# Designing an antibody Fv against IspD

The target is 2-C-methyl-D-erythritol 4-phosphate cytidylyltransferase (IspD) from Wigglesworthia glossinidia brevipalpis, an enzyme of isoprenoid precursor synthesis.

Target sequence: MINHPEIIVIFPAAGIGKRMGYKYPKQYIKIKNKTILEHSISLFIDKIYVKKILIAINKKDYWFNKLSILKNKKINIVIGGKSRTESVISALKFVSKVDWVLVHDAVRPCLHKNDLNKLLKVINISPFGAILAAPIYDTVKKSYGNFISHTIKRNKLWRALTPQLFNLKILINCLKIITSKGEIITDESSALEKCGYKLNLVHGRSDNIKITYPEDLNFANFFINNIKE

Starting antibody Fv: VH: QVQLVQSGAEVKKPGSSVKVSCKASGGTFSDYAMHWVRQAPGQGLEWIGYIIPIFGTAEYNQKFKDKATITADESTNTAYMELSSLRSEDTAVYYCAREGYESEGYLFDYWGQGTLVTVSS VL: DIQMTQSPSTLSASVGDRVTITCSASSSISDMHWYQQKPGKAPKLLIYAASSLESGVPARFSGSGSGTEFTLTISSLQPDDFATYYCQQYNSYPYTFGQGTKVEVK

The predicted pose of the binder on its target:
Amino acid sequence: MINHPEIIVIFPAAGIGKRMGYKYPKQYIKIKNKTILEHSISLFIDKIYVKKILIAINKKDYWFNKLSILKNKKINIVIGGKSRTESVISALKFVSKVDWVLVHDAVRPCLHKNDLNKLLKVINISPFGAILAAPIYDTVKKSYGNFISHTIKRNKLWRALTPQLFNLKILINCLKIITSKGEIITDESSALEKCGYKLNLVHGRSDNIKITYPEDLNFANFFINNIKE
Amino acid sequence: QVQLVQSGAEVKKPGSSVKVSCKASGGTFSDYAMHWVRQAPGQGLEWIGYIIPIFGTAEYNQKFKDKATITADESTNTAYMELSSLRSEDTAVYYCAREGYESEGYLFDYWGQGTLVTVSS
Amino acid sequence: DIQMTQSPSTLSASVGDRVTITCSASSSISDMHWYQQKPGKAPKLLIYAASSLESGVPARFSGSGSGTEFTLTISSLQPDDFATYYCQQYNSYPYTFGQGTKVEVK
Repeated sequence: MINHPEIIVIFPAAGIGKRMGYKYPKQYIKIKNKTILEHSISLFIDKIYVKKILIAINKKDYWFNKLSILKNKKINIVIGGKSRTESVISALKFVSKVDWVLVHDAVRPCLHKNDLNKLLKVINISPFGAILAAPIYDTVKKSYGNFISHTIKRNKLWRALTPQLFNLKILINCLKIITSKGEIITDESSALEKCGYKLNLVHGRSDNIKITYPEDLNFANFFINNIKE
Repeated sequence: QVQLVQSGAEVKKPGSSVKVSCKASGGTFSDYAMHWVRQAPGQGLEWIGYIIPIFGTAEYNQKFKDKATITADESTNTAYMELSSLRSEDTAVYYCAREGYESEGYLFDYWGQGTLVTVSS
Repeated sequence: DIQMTQSPSTLSASVGDRVTITCSASSSISDMHWYQQKPGKAPKLLIYAASSLESGVPARFSGSGSGTEFTLTISSLQPDDFATYYCQQYNSYPYTFGQGTKVEVK
């Protein structure tokens, strides 16, 4: 009988067809001889409390099978869906015997260990979960078309990061509700919000970037060096 | 380089208690399991239990659940094991060992130098 | 609990000998480790996951086996290899060790 939390980590990585200016899916671009995906997984792989890592890939993914991490016993592949939500739901079908799930972006290779640890401590104080988030430093504008509508007061505004930590049963139920309504979400935490659950906000580092544009590769290369320290 | 440094040897009377410390440096402490293993004089190795510091929960070999209490202090990167109701049979070297993971499985990658606890009347 | 039984308990050998130590598990396990221990020192990991060599361990050490039977082999014994060797199962708590095999000078 195990007294500590056991956690399953889900990586939605099925988004091949919507990448900008690319030769192959951006999660397979290499930095320092490892793919972005491998970098994003690496912090979780050696933790005793991580029972399993589920990677939701596209059914036509021809690159994952070449990765050496496939030999690791914790790595499990599932076929994702047409959306992030469908991919997470597909992975959740293979989750059992744990109370907690982490969801992490396949293209966030710069997560620091201390941020992950701060997030996981929420298990001791919350029945629901938490997200990593960073404050917004730039002025935020709302648009209509190509025009500025107005400035949004950035006080108390945060960028949602990943990993995001969820109670398993609550996440499953909330995702079921939002999909039955046909709603589109950009992260899993918004599903719990829409169901009325209070999630903790955990202050994470701003260098936990999501690789979105080509120039982010230079930043990621620099930031990954800092993680090793 | 991860290094585990344990507290010094102890001589105790039967019925007393002892608290052994294991301080980690050169790596992270909070997110790895810290195990305790004992070795009686001239004998083999025996697993006692572990703690994962970020969760604060300990797991025990059933044999030791009433003997040992394992705790951790993240602020000092130190794990502790307290042994209660000491008997002469508890005389042993007590090791801390950090559990790590390589691509093929879990292992004890770093060990403390050991702490001799001697229980004698 | 899974019991680990080592054979032999003591082995006398000379430098250059091929040394073989066996470890039997009381039920099928997927992985186990081998440790070396010298007097007054903590155990040192040699082989993990039955056959994978730990960093910095000489290539003369090798491990094999699966299921219930495992073997540690030293292909050509060196002076530094006189020590006690332990197997350890990793399959389930409580973790258990073999009773040890002392390799000593013949």

The site spans the target's N-terminus (Met1 to Pro5), the stretches Ile45 to Val50 and Lys71 to Lys74, and a helical face from Lys113 to Asn124. Antibody residues are marked heavy-chain or light-chain and numbered sequentially along each chain. Every structure and outcome here is an in silico prediction, computed from a modelled interface rather than measured.

Round 1. What does heavy-chain Phe55Trp do to the starting design, the first baseline? Result: Predicted affinity holds level, and the substitution is dropped. In CDR-H2, phenylalanine rests against target Pro5 and Tyr49. Tryptophan also reaches Ile7, Leu120 and Ile123 and hydrogen-bonds to the Leu120 backbone, yet the wider contact brings no clear benefit.

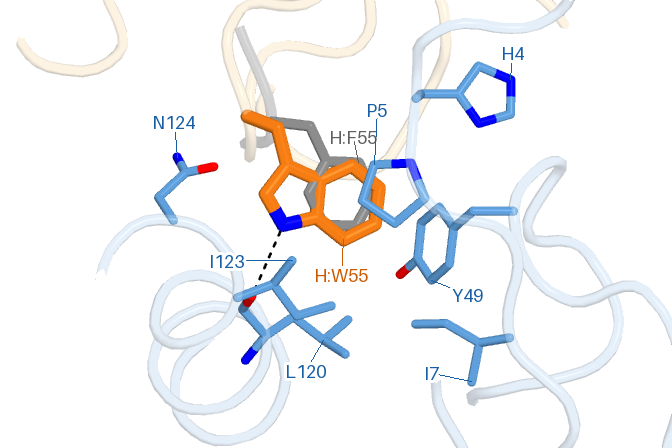
Heavy-chain Phe55Trp, with the old side chain gray, the new one orange, and target residues including Pro5, Tyr49 and Leu120 blue. These views use one predicted model apiece and draw its polar contacts as dashes; the text goes by what most predictions agree on, which may be fewer bonds.

Round 2. How do light-chain Ile29Val, Asp31Tyr and Ala49Asp fare? Result: They probably underperform in silico, so the baseline stays. Only the new CDR-L1 tyrosine reaches the target, at Lys73. Heavy-chain Tyr106 gains a hydrogen bond to the target's Lys47 backbone, while heavy-chain Tyr101 loses target Lys74. No single cause stands out.

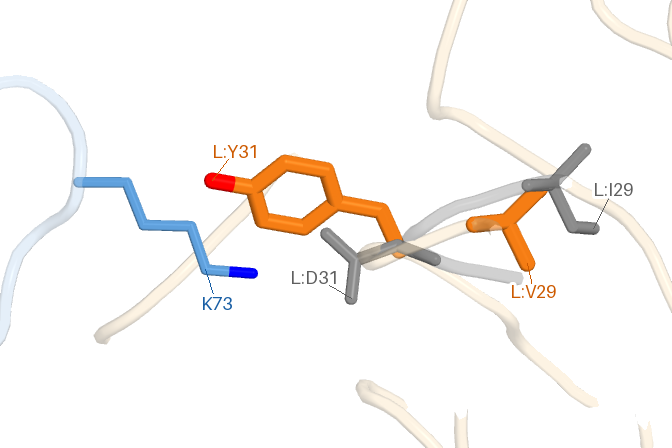
Light-chain Asp31Tyr and Ile29Val with target Lys73.

Round 3. What follows from heavy-chain Met34Ile and Thr57Ile? Result: The prediction hardly moves, and neither is kept. Position 34 has no steady contact either way. Isoleucine at 57 turns a glancing touch on target Asn3 and His4 into closer packing, apparently of little value here.

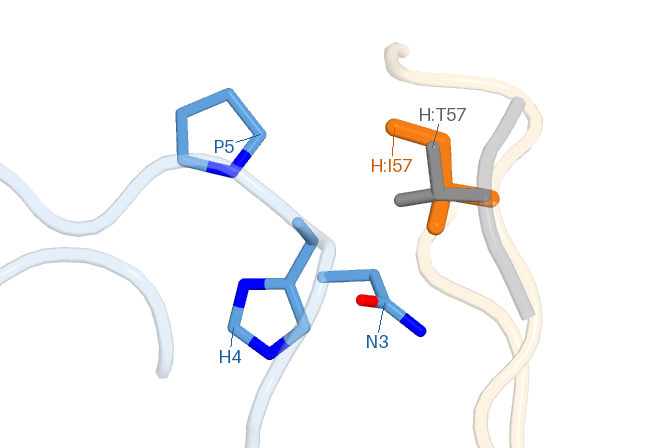
Heavy-chain Thr57Ile with target Asn3, His4 and Pro5.

Round 4. What about heavy-chain Gly27Tyr with Glu104Ser? Result: Predicted affinity falls, and both are discarded. In the baseline, the glycine makes no steady contact and the glutamate only grazes target Lys73. The variant cannot be placed reliably on the target, so contacts cannot explain the loss.

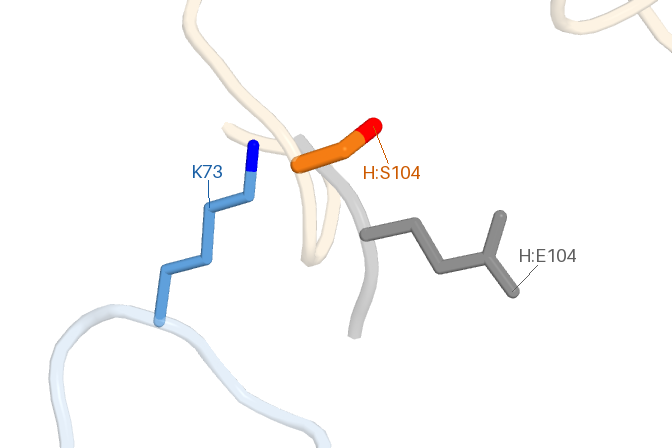
Heavy-chain Glu104Ser with target Lys73.

Round 5. How does heavy-chain Glu104Ser do alongside heavy-chain Tyr50Trp? Result: The pair roughly ties in silico, leaving the baseline unchanged. Tryptophan gives up the tyrosine's hydrogen bond to target His4 but lies against both His4 and Ile48, and serine settles against target Lys73. Since serine is tolerated here, suspicion for round 4 falls on replacing the flexible CDR-H1 glycine.

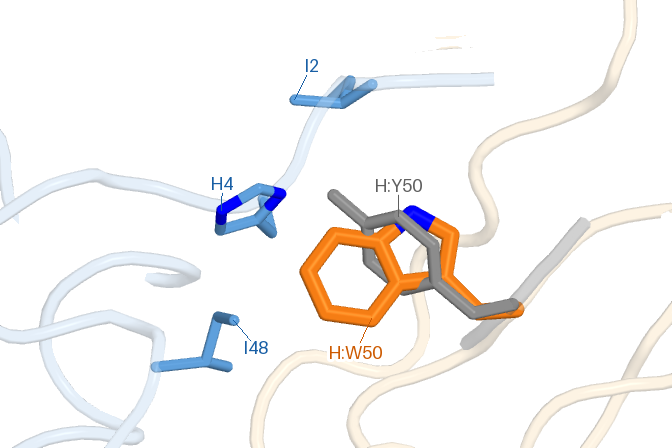
Heavy-chain Tyr50Trp with target Ile2, His4 and Ile48.

Round 6. What happens with heavy-chain Thr28Ser and Glu59Tyr? Result: A large predicted gain makes this the new baseline. Serine keeps threonine's hydrogen bond to target Lys113 without the packing. Tyrosine retains a bond to the target's Asn3 backbone and spreads across Ile2, Asn3 and His4. Among other shifts, the heavy-chain Ile54 backbone bonds to target Asn124, and heavy-chain Phe55 reaches target Ile123. CDR-H2 may sit more snugly, but neither substitution can take sole credit.

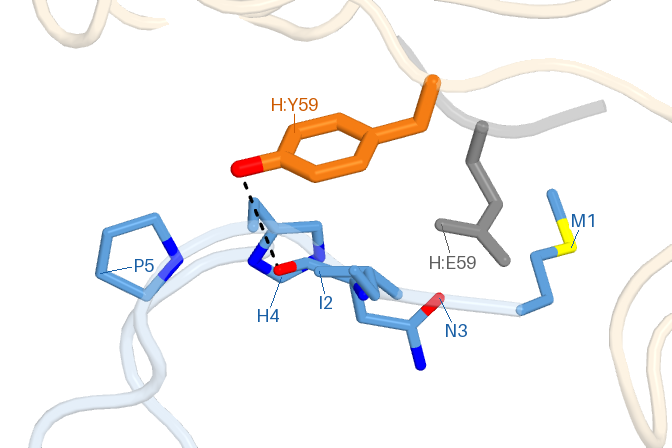
Heavy-chain Glu59Tyr with target Met1 through Pro5.

Round 7. Where do heavy-chain Ser28Thr, Tyr59Glu and Gly100Arg lead? Result: The design comes out behind in the prediction and is set aside. The two reversions still engage target Lys113 and the N-terminus, but the recent contacts with Ile123 and Asn124 disappear. Arginine only brushes target Asp46 and Ile48, where glycine had no steady contact. Undoing round 6 could be enough to explain the loss.

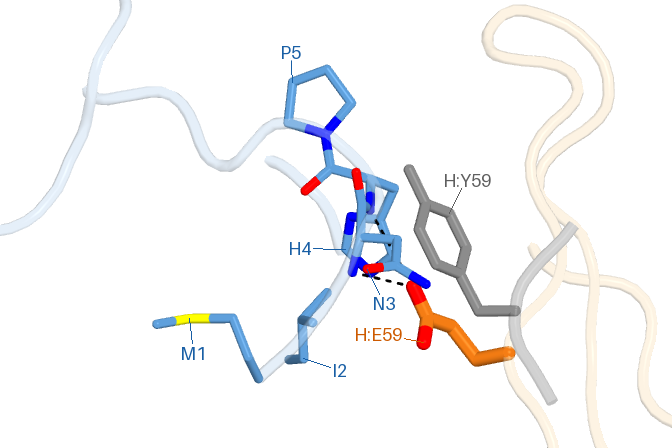
Heavy-chain Tyr59Glu with target Met1 through Pro5.

Round 8. What does heavy-chain Glu99Gln do alone? Result: Predicted affinity rises slightly, and glutamine joins the baseline. Both versions of this CDR-H3 residue lie against target Ile48, which light-chain Tyr90 now meets too, although some contact with the target's N-terminus is lost. A neutral amide plausibly suits hydrophobic Ile48 and nearby acidic Asp46 better than a negative charge does.

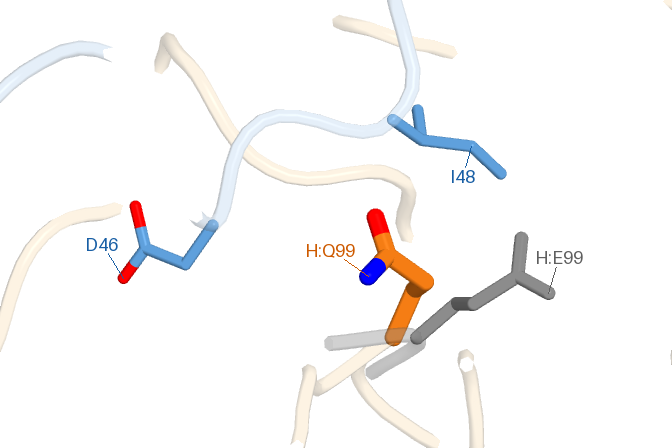
Heavy-chain Glu99Gln with target Asp46 and Ile48.

Round 9. How does heavy-chain Ile54Tyr compare? Result: It underperforms by a wide margin in silico, so isoleucine stays. That side chain nestles among target Tyr49, Asn117, Leu120 and Lys121. An aromatic ring may be too bulky there, though the variant has no dependable modelled arrangement to confirm this.

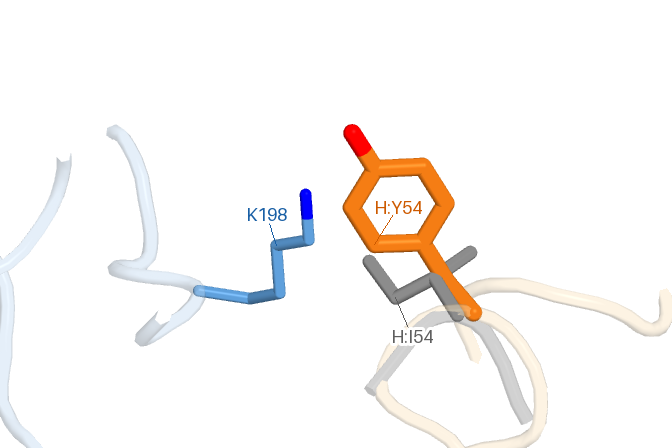
Heavy-chain Ile54Tyr with target Lys198, the old binder laid onto the new pose.

Round 10. And heavy-chain Ile54Leu? Result: There is a slight predicted loss, and the baseline stands. Leucine meets the same target residues, but the backbone hydrogen bond to Asn124 goes and neighbouring contacts rearrange. Isoleucine's branching may fit a little better in this setting.

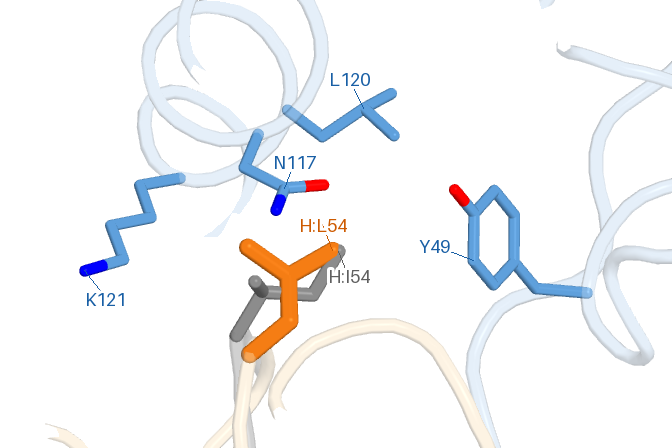
Heavy-chain Ile54Leu with target Tyr49, Asn117, Leu120 and Lys121.

Round 11. What comes of heavy-chain Ser28Thr with Thr57Ile? Result: Predicted affinity falls sharply, and neither is adopted. Beforehand, the serine bonds to target Lys113 and position 57 has no steady contact; afterwards, the antibody's placement is uncertain. Both incoming residues coexist harmlessly in round 3, so the loss seems to depend on the surrounding sequence, and contacts do not explain it.

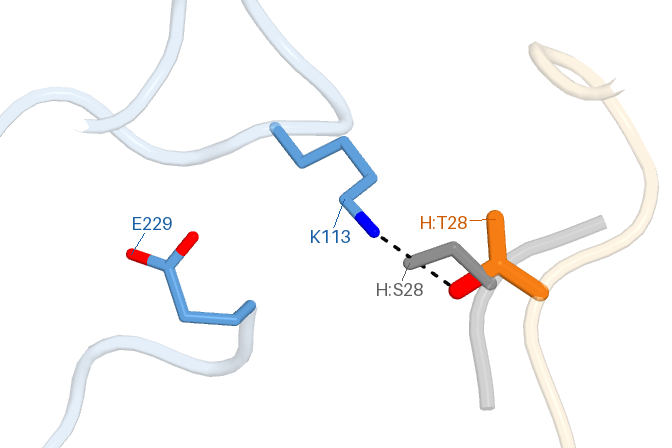
Heavy-chain Ser28Thr with target Lys113 and Glu229.

Round 12. How do heavy-chain Ile54Leu and Tyr59Glu combine with light-chain Tyr90His? Result: They finish about even in the prediction and are not carried forward. Leucine again lacks the bond to target Asn124, while glutamate covers the same residues as tyrosine and bonds to the target's Asn3 and His4 backbone. Histidine lets go of target Ile48, but heavy-chain Ala33 and Tyr50 now touch it, perhaps compensating.

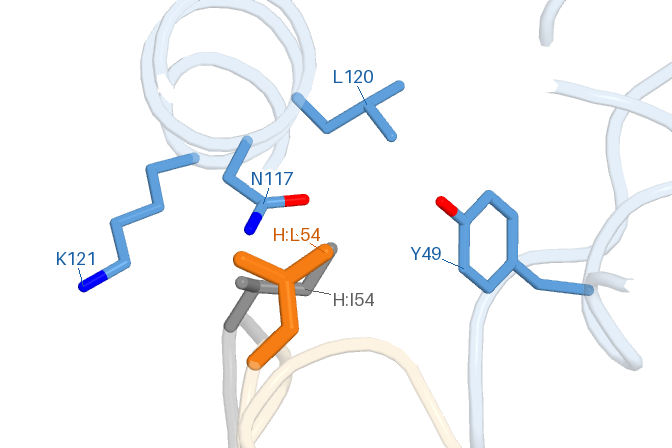
Heavy-chain Ile54Leu with target Tyr49, Asn117, Leu120 and Lys121.

Round 13. What is the effect of heavy-chain Tyr59Glu with Glu104Ser? Result: The pair slightly outperforms the baseline in silico and replaces it. Glutamate at 59 again adds a bond to the target's His4 backbone. At 104, the old glutamate bonds to target Lys73 through its own backbone, whereas serine's short hydroxyl side chain bonds to the lysine's backbone. These changes may outweigh the lost bond between heavy-chain Ile54 and target Asn124, though their shares are unknown.

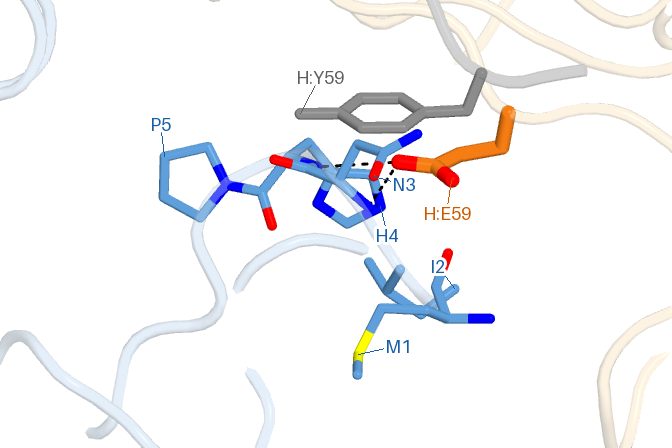
Heavy-chain Tyr59Glu with target Met1 through Pro5.

Round 14. What about heavy-chain Gln99Glu and Tyr106Asp plus light-chain Asp31Tyr? Result: They bring a large predicted loss and are dropped. In the baseline, the glutamine and tyrosine both touch target Ile48 and bond to the backbone of Asp46 and Lys47, respectively; the tyrosine also holds target Lys74. The light-chain aspartate merely skims target Lys73. No trustworthy complex emerges for the variant, but losing a ring and adding two negative charges beside Ile48 is a plausible cause.

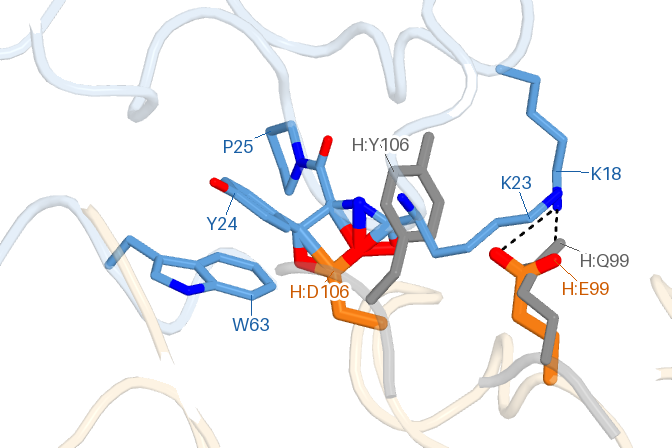
Heavy-chain Tyr106Asp and Gln99Glu with target Lys18, Lys23, Tyr24, Pro25 and Trp63, the old binder laid onto the new pose.

Round 15. How do heavy-chain Ser28Thr, Asp31Glu and Gln99Glu fare? Result: They come out far behind in the prediction, and the baseline holds. Threonine still touches target Lys113. The longer acid at 31 stays against target Lys47 but loses the salt bridge, and glutamate at 99 loses the bond to target Asp46 and most contact with Ile48. A weaker hold on this loop may be responsible, though no substitution is isolated.

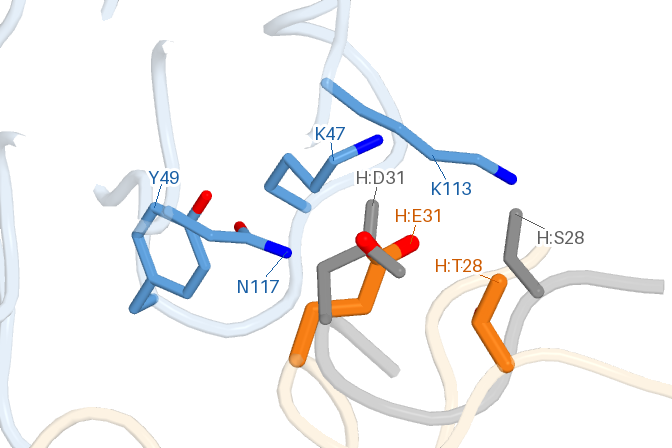
Heavy-chain Asp31Glu and Ser28Thr with target Lys47, Tyr49, Lys113 and Asn117.

The best design overall comes from round 13 and carries heavy-chain Thr28Ser, Glu99Gln and Glu104Ser, with position 59 back at its original glutamate. It far outperforms the start in silico, and its interface is predicted with moderate confidence.

Final design: VH: QVQLVQSGAEVKKPGSSVKVSCKASGGSFSDYAMHWVRQAPGQGLEWIGYIIPIFGTAEYNQKFKDKATITADESTNTAYMELSSLRSEDTAVYYCARQGYESSGYLFDYWGQGTLVTVSS VL: DIQMTQSPSTLSASVGDRVTITCSASSSISDMHWYQQKPGKAPKLLIYAASSLESGVPARFSGSGSGTEFTLTISSLQPDDFATYYCQQYNSYPYTFGQGTKVEVK

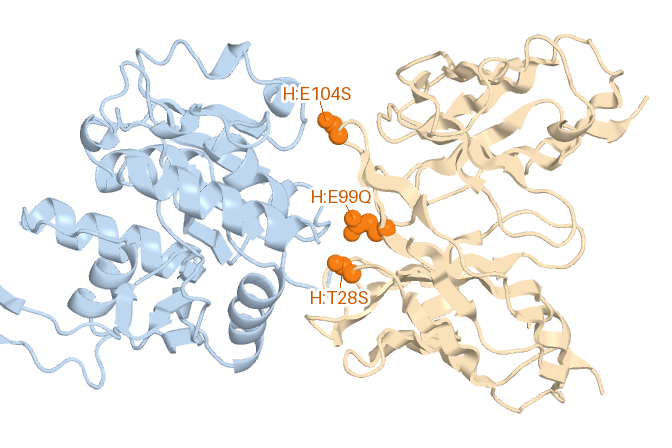
The whole final complex, with the target pale blue, the antibody pale orange and side chains that differ from the start as orange spheres.

The predictions favor an interface carried mainly by the heavy chain. In CDR-H2, hydrophobic Ile52, Ile54 and Phe55 gather around target Tyr49, with an aliphatic side chain preferred at 54. Heavy-chain 50 accepts tyrosine or tryptophan against target His4, and heavy-chain 59 can bond to the target's N-terminal backbone through either glutamate or tyrosine.

Around target Asp46 to Ile48, the favored heavy-chain partners are Asp31 for the salt bridge, neutral Gln99, and aromatic Tyr32, Tyr101 and Tyr106. Small serines at heavy-chain 28 and 104 appear to suit target Lys113 and Lys73, though neither is tested alone.

The predictions argue most directly against tyrosine at heavy-chain 54 and, more mildly, glutamate at 99. Combined substitutions also suggest caution with heavy-chain Tyr27, Thr28, Glu31 and Asp106. Bulk that merely adds contacts, as at heavy-chain 55, brings no clear predicted gain.